Interviewer: What does the starting design look like on its target? It is an antibody Fv against an oxidoreductase.

Target: MELPEDAILPLPPPFMFACGECAALLASLAEAIRRDEGCFYEQLAVARHIAAAHPEDIPPPHTSGCTRCPQYAGRSDIEDVWAEHRARDLFLHESVARLL

Starting design: VH: QVQLVQSGAEVKKPGASVKVSCKASGYTLNAYLVNWVRQAPGQGLEWMGEILVYFNIIYYDEKFQGRVTMTRDTSISTAYMELSRLRSDDTAVYYCARRKLFTKNNRYYWGQGTTVTVSS VL: DIQMTQSPSFLSASVGDRVTITCRASQSISNHLAWYQQKPEKAPKRLIYKASNLLSGVPSRFSGSGSGTEFTLTISSLQPEDFATYYCQQISSKPSTFGQGTKLEIK

Folding the sequences together gives this model.
């Protein structure tokens, strides 16, 4: 599914502006956007950092419209995969984030 | 719609300074890139610099770096450009242009321009 | 700094004509080029980004092409509202630079 050209991506949550590593990743993302480049890989890098370094800020499990969360729930051996999946909501449009 | 309103026209003498403001109505500036661009009478567009507002990360064109200061006040959604040690060849219309960084929208929104006249 | 040279500086054409405006960079800028339209006493308006992508609301008679150092803006059939000055801008490196402009006038 491709996003409309003028689709609005999620804004970074306030906690990210207080973290030095988040700020560096956001600056890298901003540069990609400034150059009119795709920013998908930059968004994934931010999500990976949040899942690893900010577990308290990861969005809750999806309650509907997601096939991944039911597959991950209750499985301690893939908690990091599930955390990254949920963290992607912060930087990807929900229609893409829920497929990954 | 998005409106950027710039401060009014200014007449200055050589050696003075001018500070141009650019206010966004209806939202915060924290996720914006603001560019400052000037245009001398009958001439083309000249990029002066940019500010990543929330991070206060600023890039100046080297020709202006000693004379230009870009700042912002996010509490009133306003960006500023100050040019010091004015010369007659600084007479121009000064524009702010902003774009939202964390969206796919590649559109820039421009202020109406601020005419700065430097004359003795 | 990357210099952007536009040609021609002035272009006279009639409604319905096909026109092309070129922009040359002093070194490669990949596809990091935008085109702007400016009407008298107005702020510029962005038409094209990444050399060839039209912004929404820009008429399909506008098109852009090129990469590296050579770029073109084409208007396939001029309309009365297209008479303006056109600028290219590179955003590959800082300082960002504009071409000197091409004034498109009615013949």
């Amino acid at each position: 599914m491709e996003l409309p050209e003028d689709a609005i991506l999620p804004l970074p949550p306030p906690f990210m502006f207080a973290c030095g590593e988040c700020a560096a990743l956001l600056a890298s993302l901003a540069e990609a956007i400034r150059r009119d480049e795709g920013c998908f890989y930059e968004q994934l890098a931010v999500a990976r950092h949040i899942a690893a370094a900010h577990p308290e800020d990861i969005p809750p499990p999806h309650t509907s419209g997601c096939t991944r969360c039911p597959q991950y729930a209750g499985r301690s051996d893939i908690e990091d995969v599930w955390a990254e999946h949920r963290a992607r909501d912060l930087f990807l449009h929900e229609s893409v984030a829920r497929l990954l | 719609q998005v409106q950027l309103v710039q401060s009014g026209a200014e007449v200055k003498k050589p050696g003075a300074s001018v500070k141009v403001s650019c206010k966004a109505s209806g939202y915060t500036l924290n996720a914006y890139l603001v560019n400052w661009v000037r245009q001398a009478p009958g001439q083309g567009l000249e990029w002066m610099g940019e500010i990543l507002v929330y991070f206060n990360i600023i890039y100046y064109d080297e020709k202006f770096q000693g004379r230009v200061t870009m700042t912002r006040d996010t509490s009133i959604s306003t960006a500023y450009m100050e040019l010091s040690r004015l010369r007659s060849d600084d007479t121009a219309v000064y524009y702010c242009a902003r774009r939202k960084l964390f969206t796919k929208n590649n559109r820039y929104y421009w202020g109406q321009g601020t005419t700065v006249t430097v004359s003795s | 700094d990357i210099q952007m040279t536009q040609s021609p500086s002035f272009l006279s054409a009639s409604v319905g004509d096909r026109v092309t405006i070129t922009c040359r960079a002093s070194q490669s800028i990949s596809n990091h080029l935008a085109w702007y339209q400016q009407k008298p006493e107005k702020a510029p308006k962005r038409l094209i980004y990444k050399a060839s992508n039209l912004l929404s609301g820009v008429p399909s008679r506008f098109s852009g092409s090129g990469s590296g150092t050579e770029f073109t803006l084409t208007i396939s059939s001029l309309q009365p509202e297209d008479f303006a000055t056109y600028y290219c801008q590179q955003i590959s490196s800082k300082p960002s630079t504009f071409g000197q402009g091409t004034k498109l006038e009615i013949k």

Designer: The structures and binding effects are all computed, and none has been tested experimentally. HC and LC mark the binder's heavy and light chains, each numbered sequentially.

HC F55 and F102 cover a hydrophobic target patch that includes F17, L26, L29 and I33. Beside it lies the target's charged stretch, R34 to E37, where D36 forms salt bridges with HC R99 and LC R46.

Interviewer: How does HC K104L + LC S92Y affect complex formation?

Designer: It is predicted to be unaffected, so the start remains the working design. HC 104 goes from grazing target L3 to resting on M1. LC 92 keeps its backbone hydrogen bond to target R35 and adds one to R34, without evident benefit.

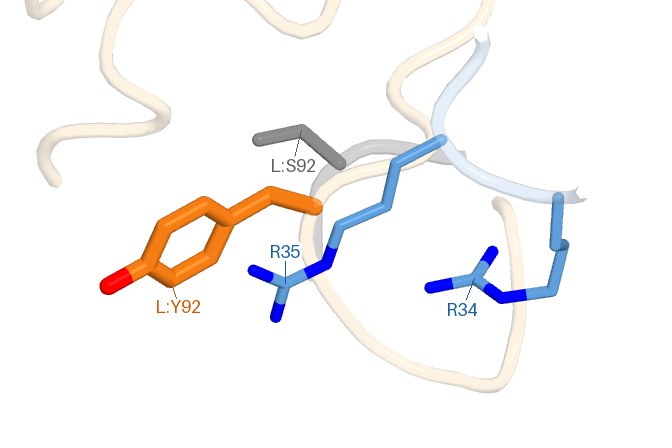
LC S92Y near target R34 and R35, with the old side chain gray, the new one orange and target residues blue. Throughout, dashed lines are the polar contacts of just the one model drawn; the description keeps to bonds found in a majority of the models.

Interviewer: What happens to binding with HC T103M + LC Y49T + LC K94N?

Designer: Predicted binding decreases, and no reliable pose emerges. Originally, HC T103 skims target L9 and I33, LC Y49 lies against D36, and LC K94 pairs with E31. Losing either LC contact could matter.

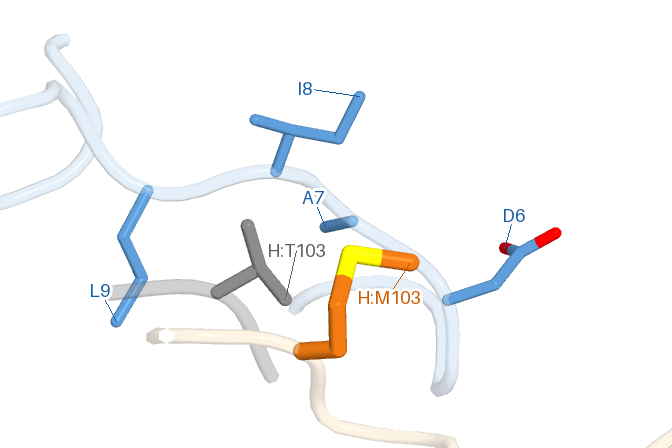
HC T103M overlaid on the earlier pose, near target D6 to L9.

Interviewer: What's the outcome of HC L33E + LC H32R + LC Y49N?

Designer: No meaningful shift in predicted binding. HC E33 and LC R32 turn existing contacts with target R34 and E37, respectively, into salt bridges. But the binder moves, LC 49 leaves target D36, and both D36 salt bridges break, perhaps cancelling the gains.

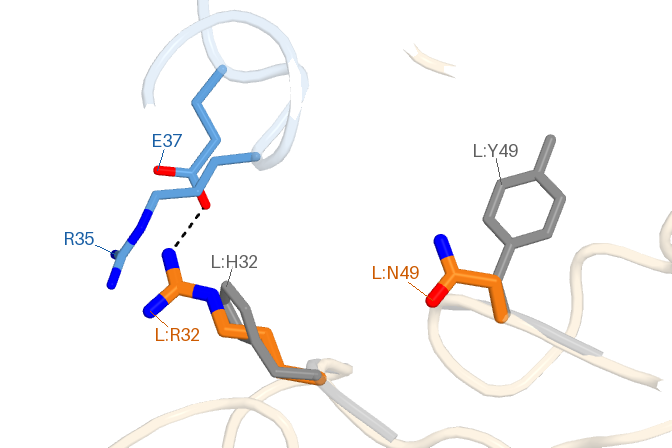
LC H32R + LC Y49N near target R35 and E37, with the old binder overlaid on the new pose.

Interviewer: What does HC F102G do to complex formation?

Designer: It is predicted to be disfavoured, with no dependable placement. The phenylalanine ring sits against target L26, L29 and I33, and glycine presumably leaves that hydrophobic surface uncovered while loosening the loop.

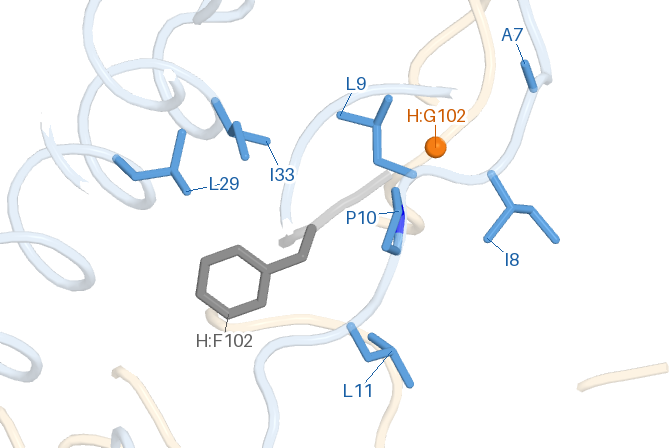
HC F102G overlaid on the earlier pose, near target L9, L29 and I33.

Interviewer: And binding with HC K104M + LC K94Y?

Designer: It is expected to decrease, and the pose is uncertain. HC K104 has little contact to lose, so the missing salt bridge from LC K94 to target E31 is one possible cause. Tyrosine's bulk beside target R34 is another.

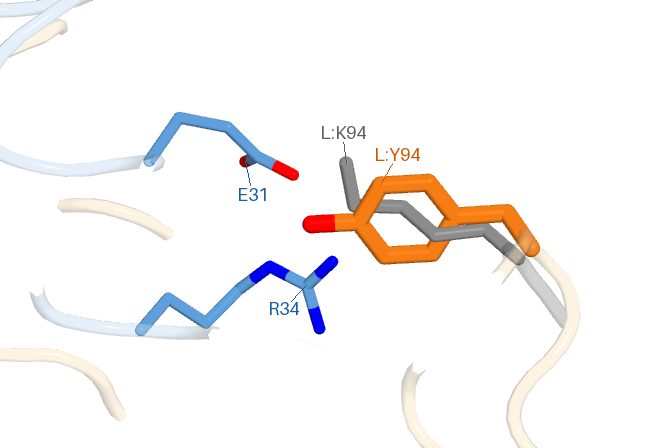
LC K94Y overlaid on the earlier pose, near target E31 and R34.

Interviewer: What comes of HC F55L?

Designer: A predicted improvement, and this becomes the working design. In CDR-H2, leucine keeps the ring's contacts with target F17, A23 and L26 and adds A27, while HC Y54 reaches L26. A smaller hydrophobic side chain may fit this helical surface better.

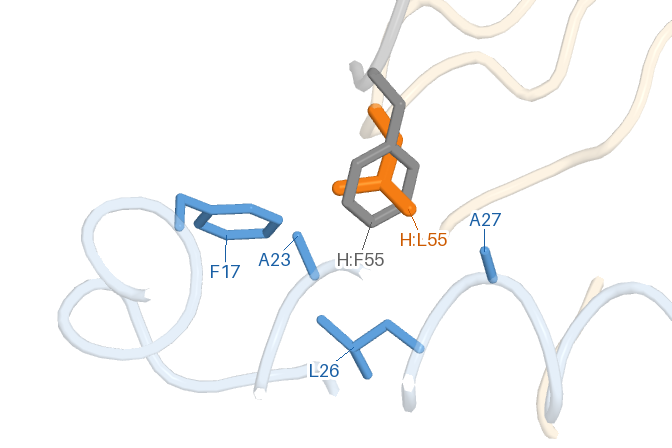
HC F55L near target F17, A23, L26 and A27.

Interviewer: On that background, how does HC K104L alone affect complex formation?

Designer: It is predicted to make little difference, so lysine stays. This CDR-H3 position trades target L3 for M1, and nearby contacts both appear and disappear, apparently in balance.

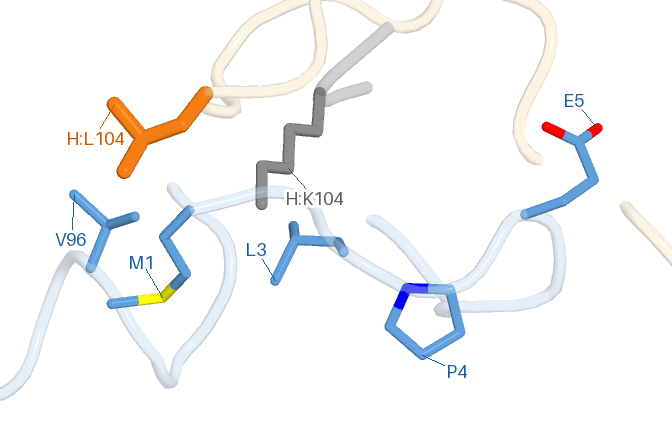
HC K104L near target M1, L3, P4 and E5.

Interviewer: What happens with LC Y49N alone?

Designer: Modelled binding decreases. This framework position still touches target D36 and even gains a hydrogen bond to it, so the contacts don't explain the loss.

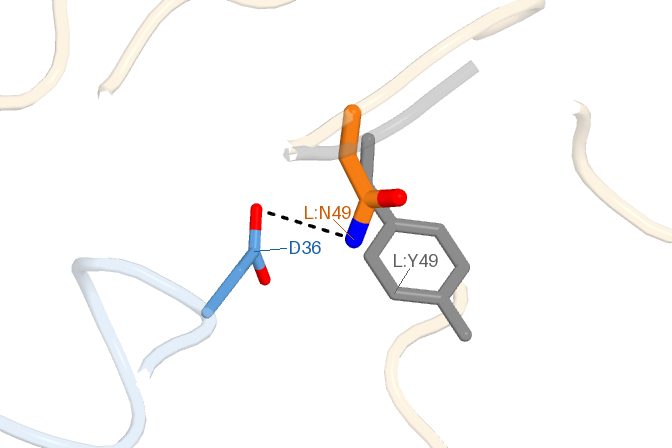
LC Y49N beside target D36.

Interviewer: What's the result of HC L55F + HC K104D + LC I91H?

Designer: A large predicted reduction, without a trustworthy pose. The candidate undoes the helpful leucine, and alters both HC 104 against target L3 and LC 91 against R35. The reversal probably contributes, though the other mutations may too.

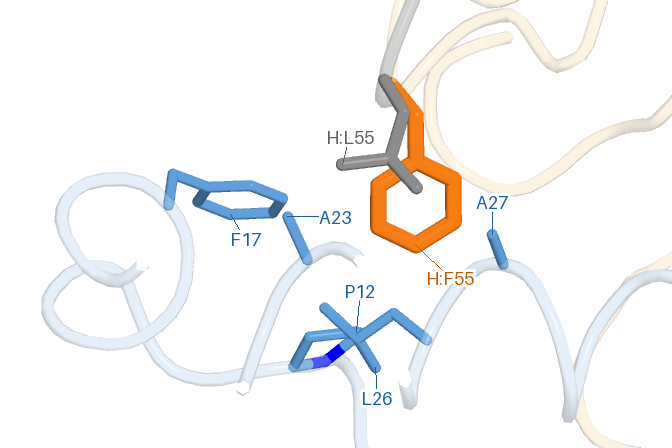
HC L55F overlaid on the earlier pose, near target F17, A23, L26 and A27.

Interviewer: How does complex formation respond to HC L55D + HC K104Y + LC S56R?

Designer: It is predicted to be disfavoured. HC 55 retains only target F17, suggesting that a carboxylate suits this hydrophobic patch poorly. However, HC 104 also moves from target L3 to F40, and LC 56 loses its hydrogen bond to E5.

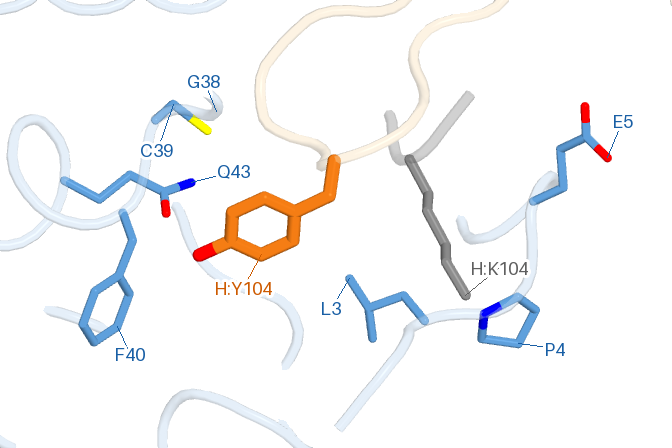
HC K104Y near target L3, C39, F40 and Q43.

Interviewer: What does HC N30L + HC L33I do to binding?

Designer: Computed binding decreases. The binder shifts, and both CDR-H1 positions lose their hold, HC 30 on target L11 and HC 33 on R34. Their separate effects are unknown.

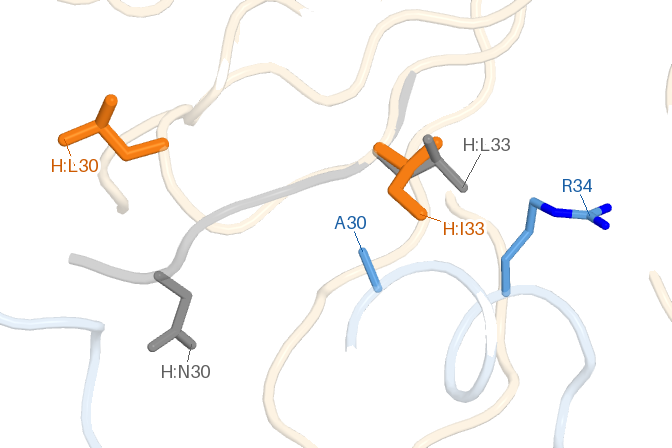
HC N30L + HC L33I near target A30 and R34, with the old binder overlaid on the new pose.

Interviewer: What's the outcome of HC L29S + LC I91Y + LC K94V?

Designer: A predicted improvement, and all three carry forward. In a shifted pose, HC 29 goes from brushing target L11 to hydrogen bonding with A7's backbone. LC 91 keeps its contacts with target R34 and R35. LC V94 gives up the salt bridge to target E31 but lies against R34 without lysine's repelling charge. That relief may help, but earlier candidates with neutral asparagine or tyrosine there fare worse, and no mutation is isolated here.

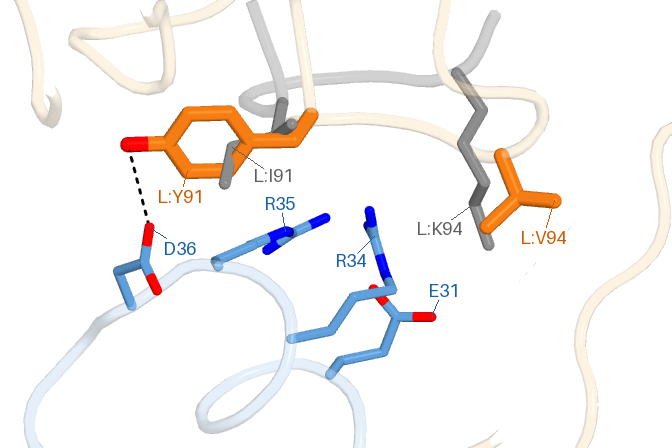
LC I91Y + LC K94V near target E31, R34, R35 and D36.

Interviewer: How does HC N106R affect complex formation?

Designer: It is predicted to be unaffected, so asparagine stays. A glancing contact with target D36 becomes a salt bridge, but HC R99 loses packing on D36, as does HC L101 on I33. That aspartate may already have enough positive partners.

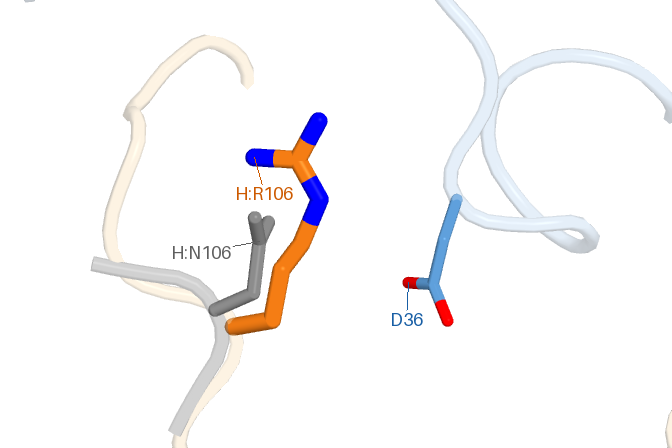
HC N106R beside target D36.

Interviewer: What happens to binding with HC L101I + LC Y91N?

Designer: Predicted binding increases, and both join the working design. HC I101 keeps target I33 and adds L9. LC N91 retains its contacts and adds hydrogen bonds to target D36 and R34's backbone. Better hydrophobic fit, better polar pairing or both could be responsible.

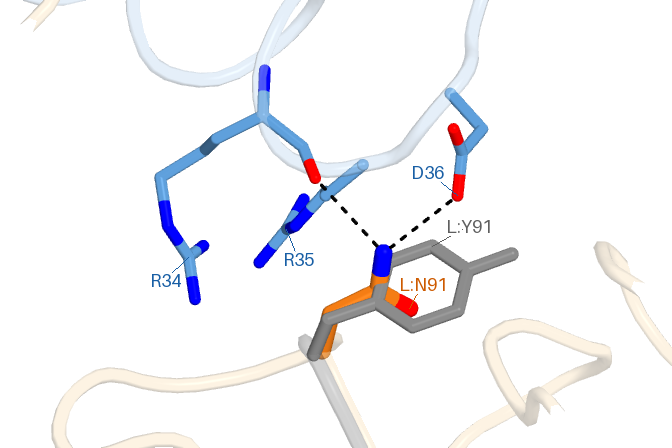
LC Y91N near target R34, R35 and D36.

Interviewer: What comes of HC T28R + HC E50W?

Designer: A large predicted reduction. HC 28 only skims target D6 to I8 either way. HC W50 still touches target R34 but cannot form glutamate's salt bridge, and LC Y49 and K50 lose packing on D36. Lost charge and added bulk at HC 50 are plausible causes, though unproven.

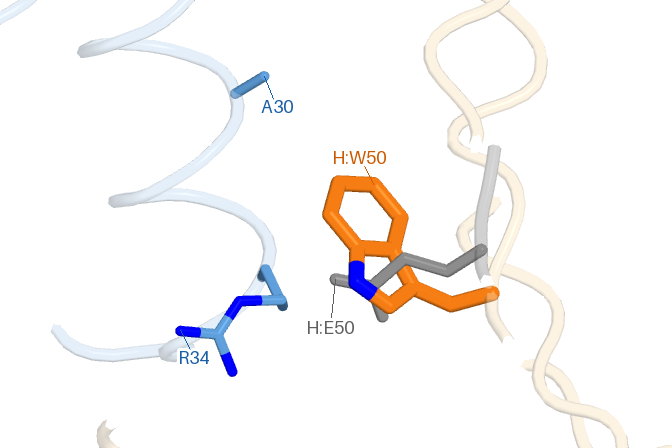
HC E50W near target A30 and R34.

Interviewer: What does HC E50D do to complex formation?

Designer: It is predicted to be favoured, and the mutation is kept. Aspartate preserves the salt bridge to target R34 while giving up packing there. HC L33 and R99 gain contact with target I33, although LC N91 and S92 lose backbone hydrogen bonds to R34. The shorter acid may let the heavy chain settle closer.

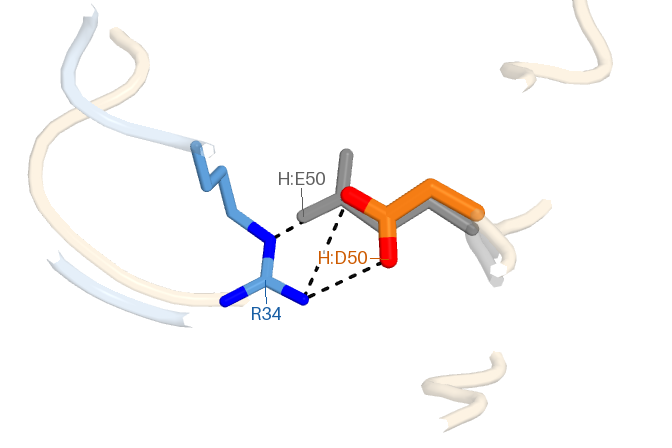
HC E50D beside target R34.

Interviewer: Which candidate ranks best overall?

Designer: That one, with predicted binding far better than the start's. It carries HC L29S + E50D + F55L + L101I and LC I91N + K94V.

Final design: VH: QVQLVQSGAEVKKPGASVKVSCKASGYTSNAYLVNWVRQAPGQGLEWMGDILVYLNIIYYDEKFQGRVTMTRDTSISTAYMELSRLRSDDTAVYYCARRKIFTKNNRYYWGQGTTVTVSS VL: DIQMTQSPSFLSASVGDRVTITCRASQSISNHLAWYQQKPEKAPKRLIYKASNLLSGVPSRFSGSGSGTEFTLTISSLQPEDFATYYCQQNSSVPSTFGQGTKLEIK

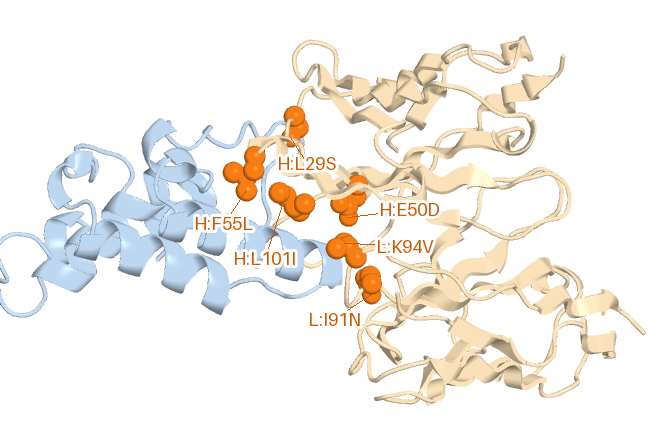
The final complex, with the target pale blue, the binder pale orange and side chains that differ from the start as orange spheres.

Interviewer: So what does this target want from a binder?

Designer: The predictions favour hydrophobic cover for target L9, L26, L29 and I33: an aromatic ring at HC 102, leucine at HC 55 and possibly isoleucine at HC 101. For the charged stretch, they favour a short acid at HC 50 facing target R34, with HC R99, LC R46 and LC Y49 around D36. Small polar residues at HC 29 and LC 91, and valine at LC 94, have support only in combination.

They argue against removing the rings at HC 102 or LC 49 and, less certainly, against charge at HC 55 or bulk at HC 50. Extra salt bridges bring no predicted gain here when existing contacts are lost in exchange.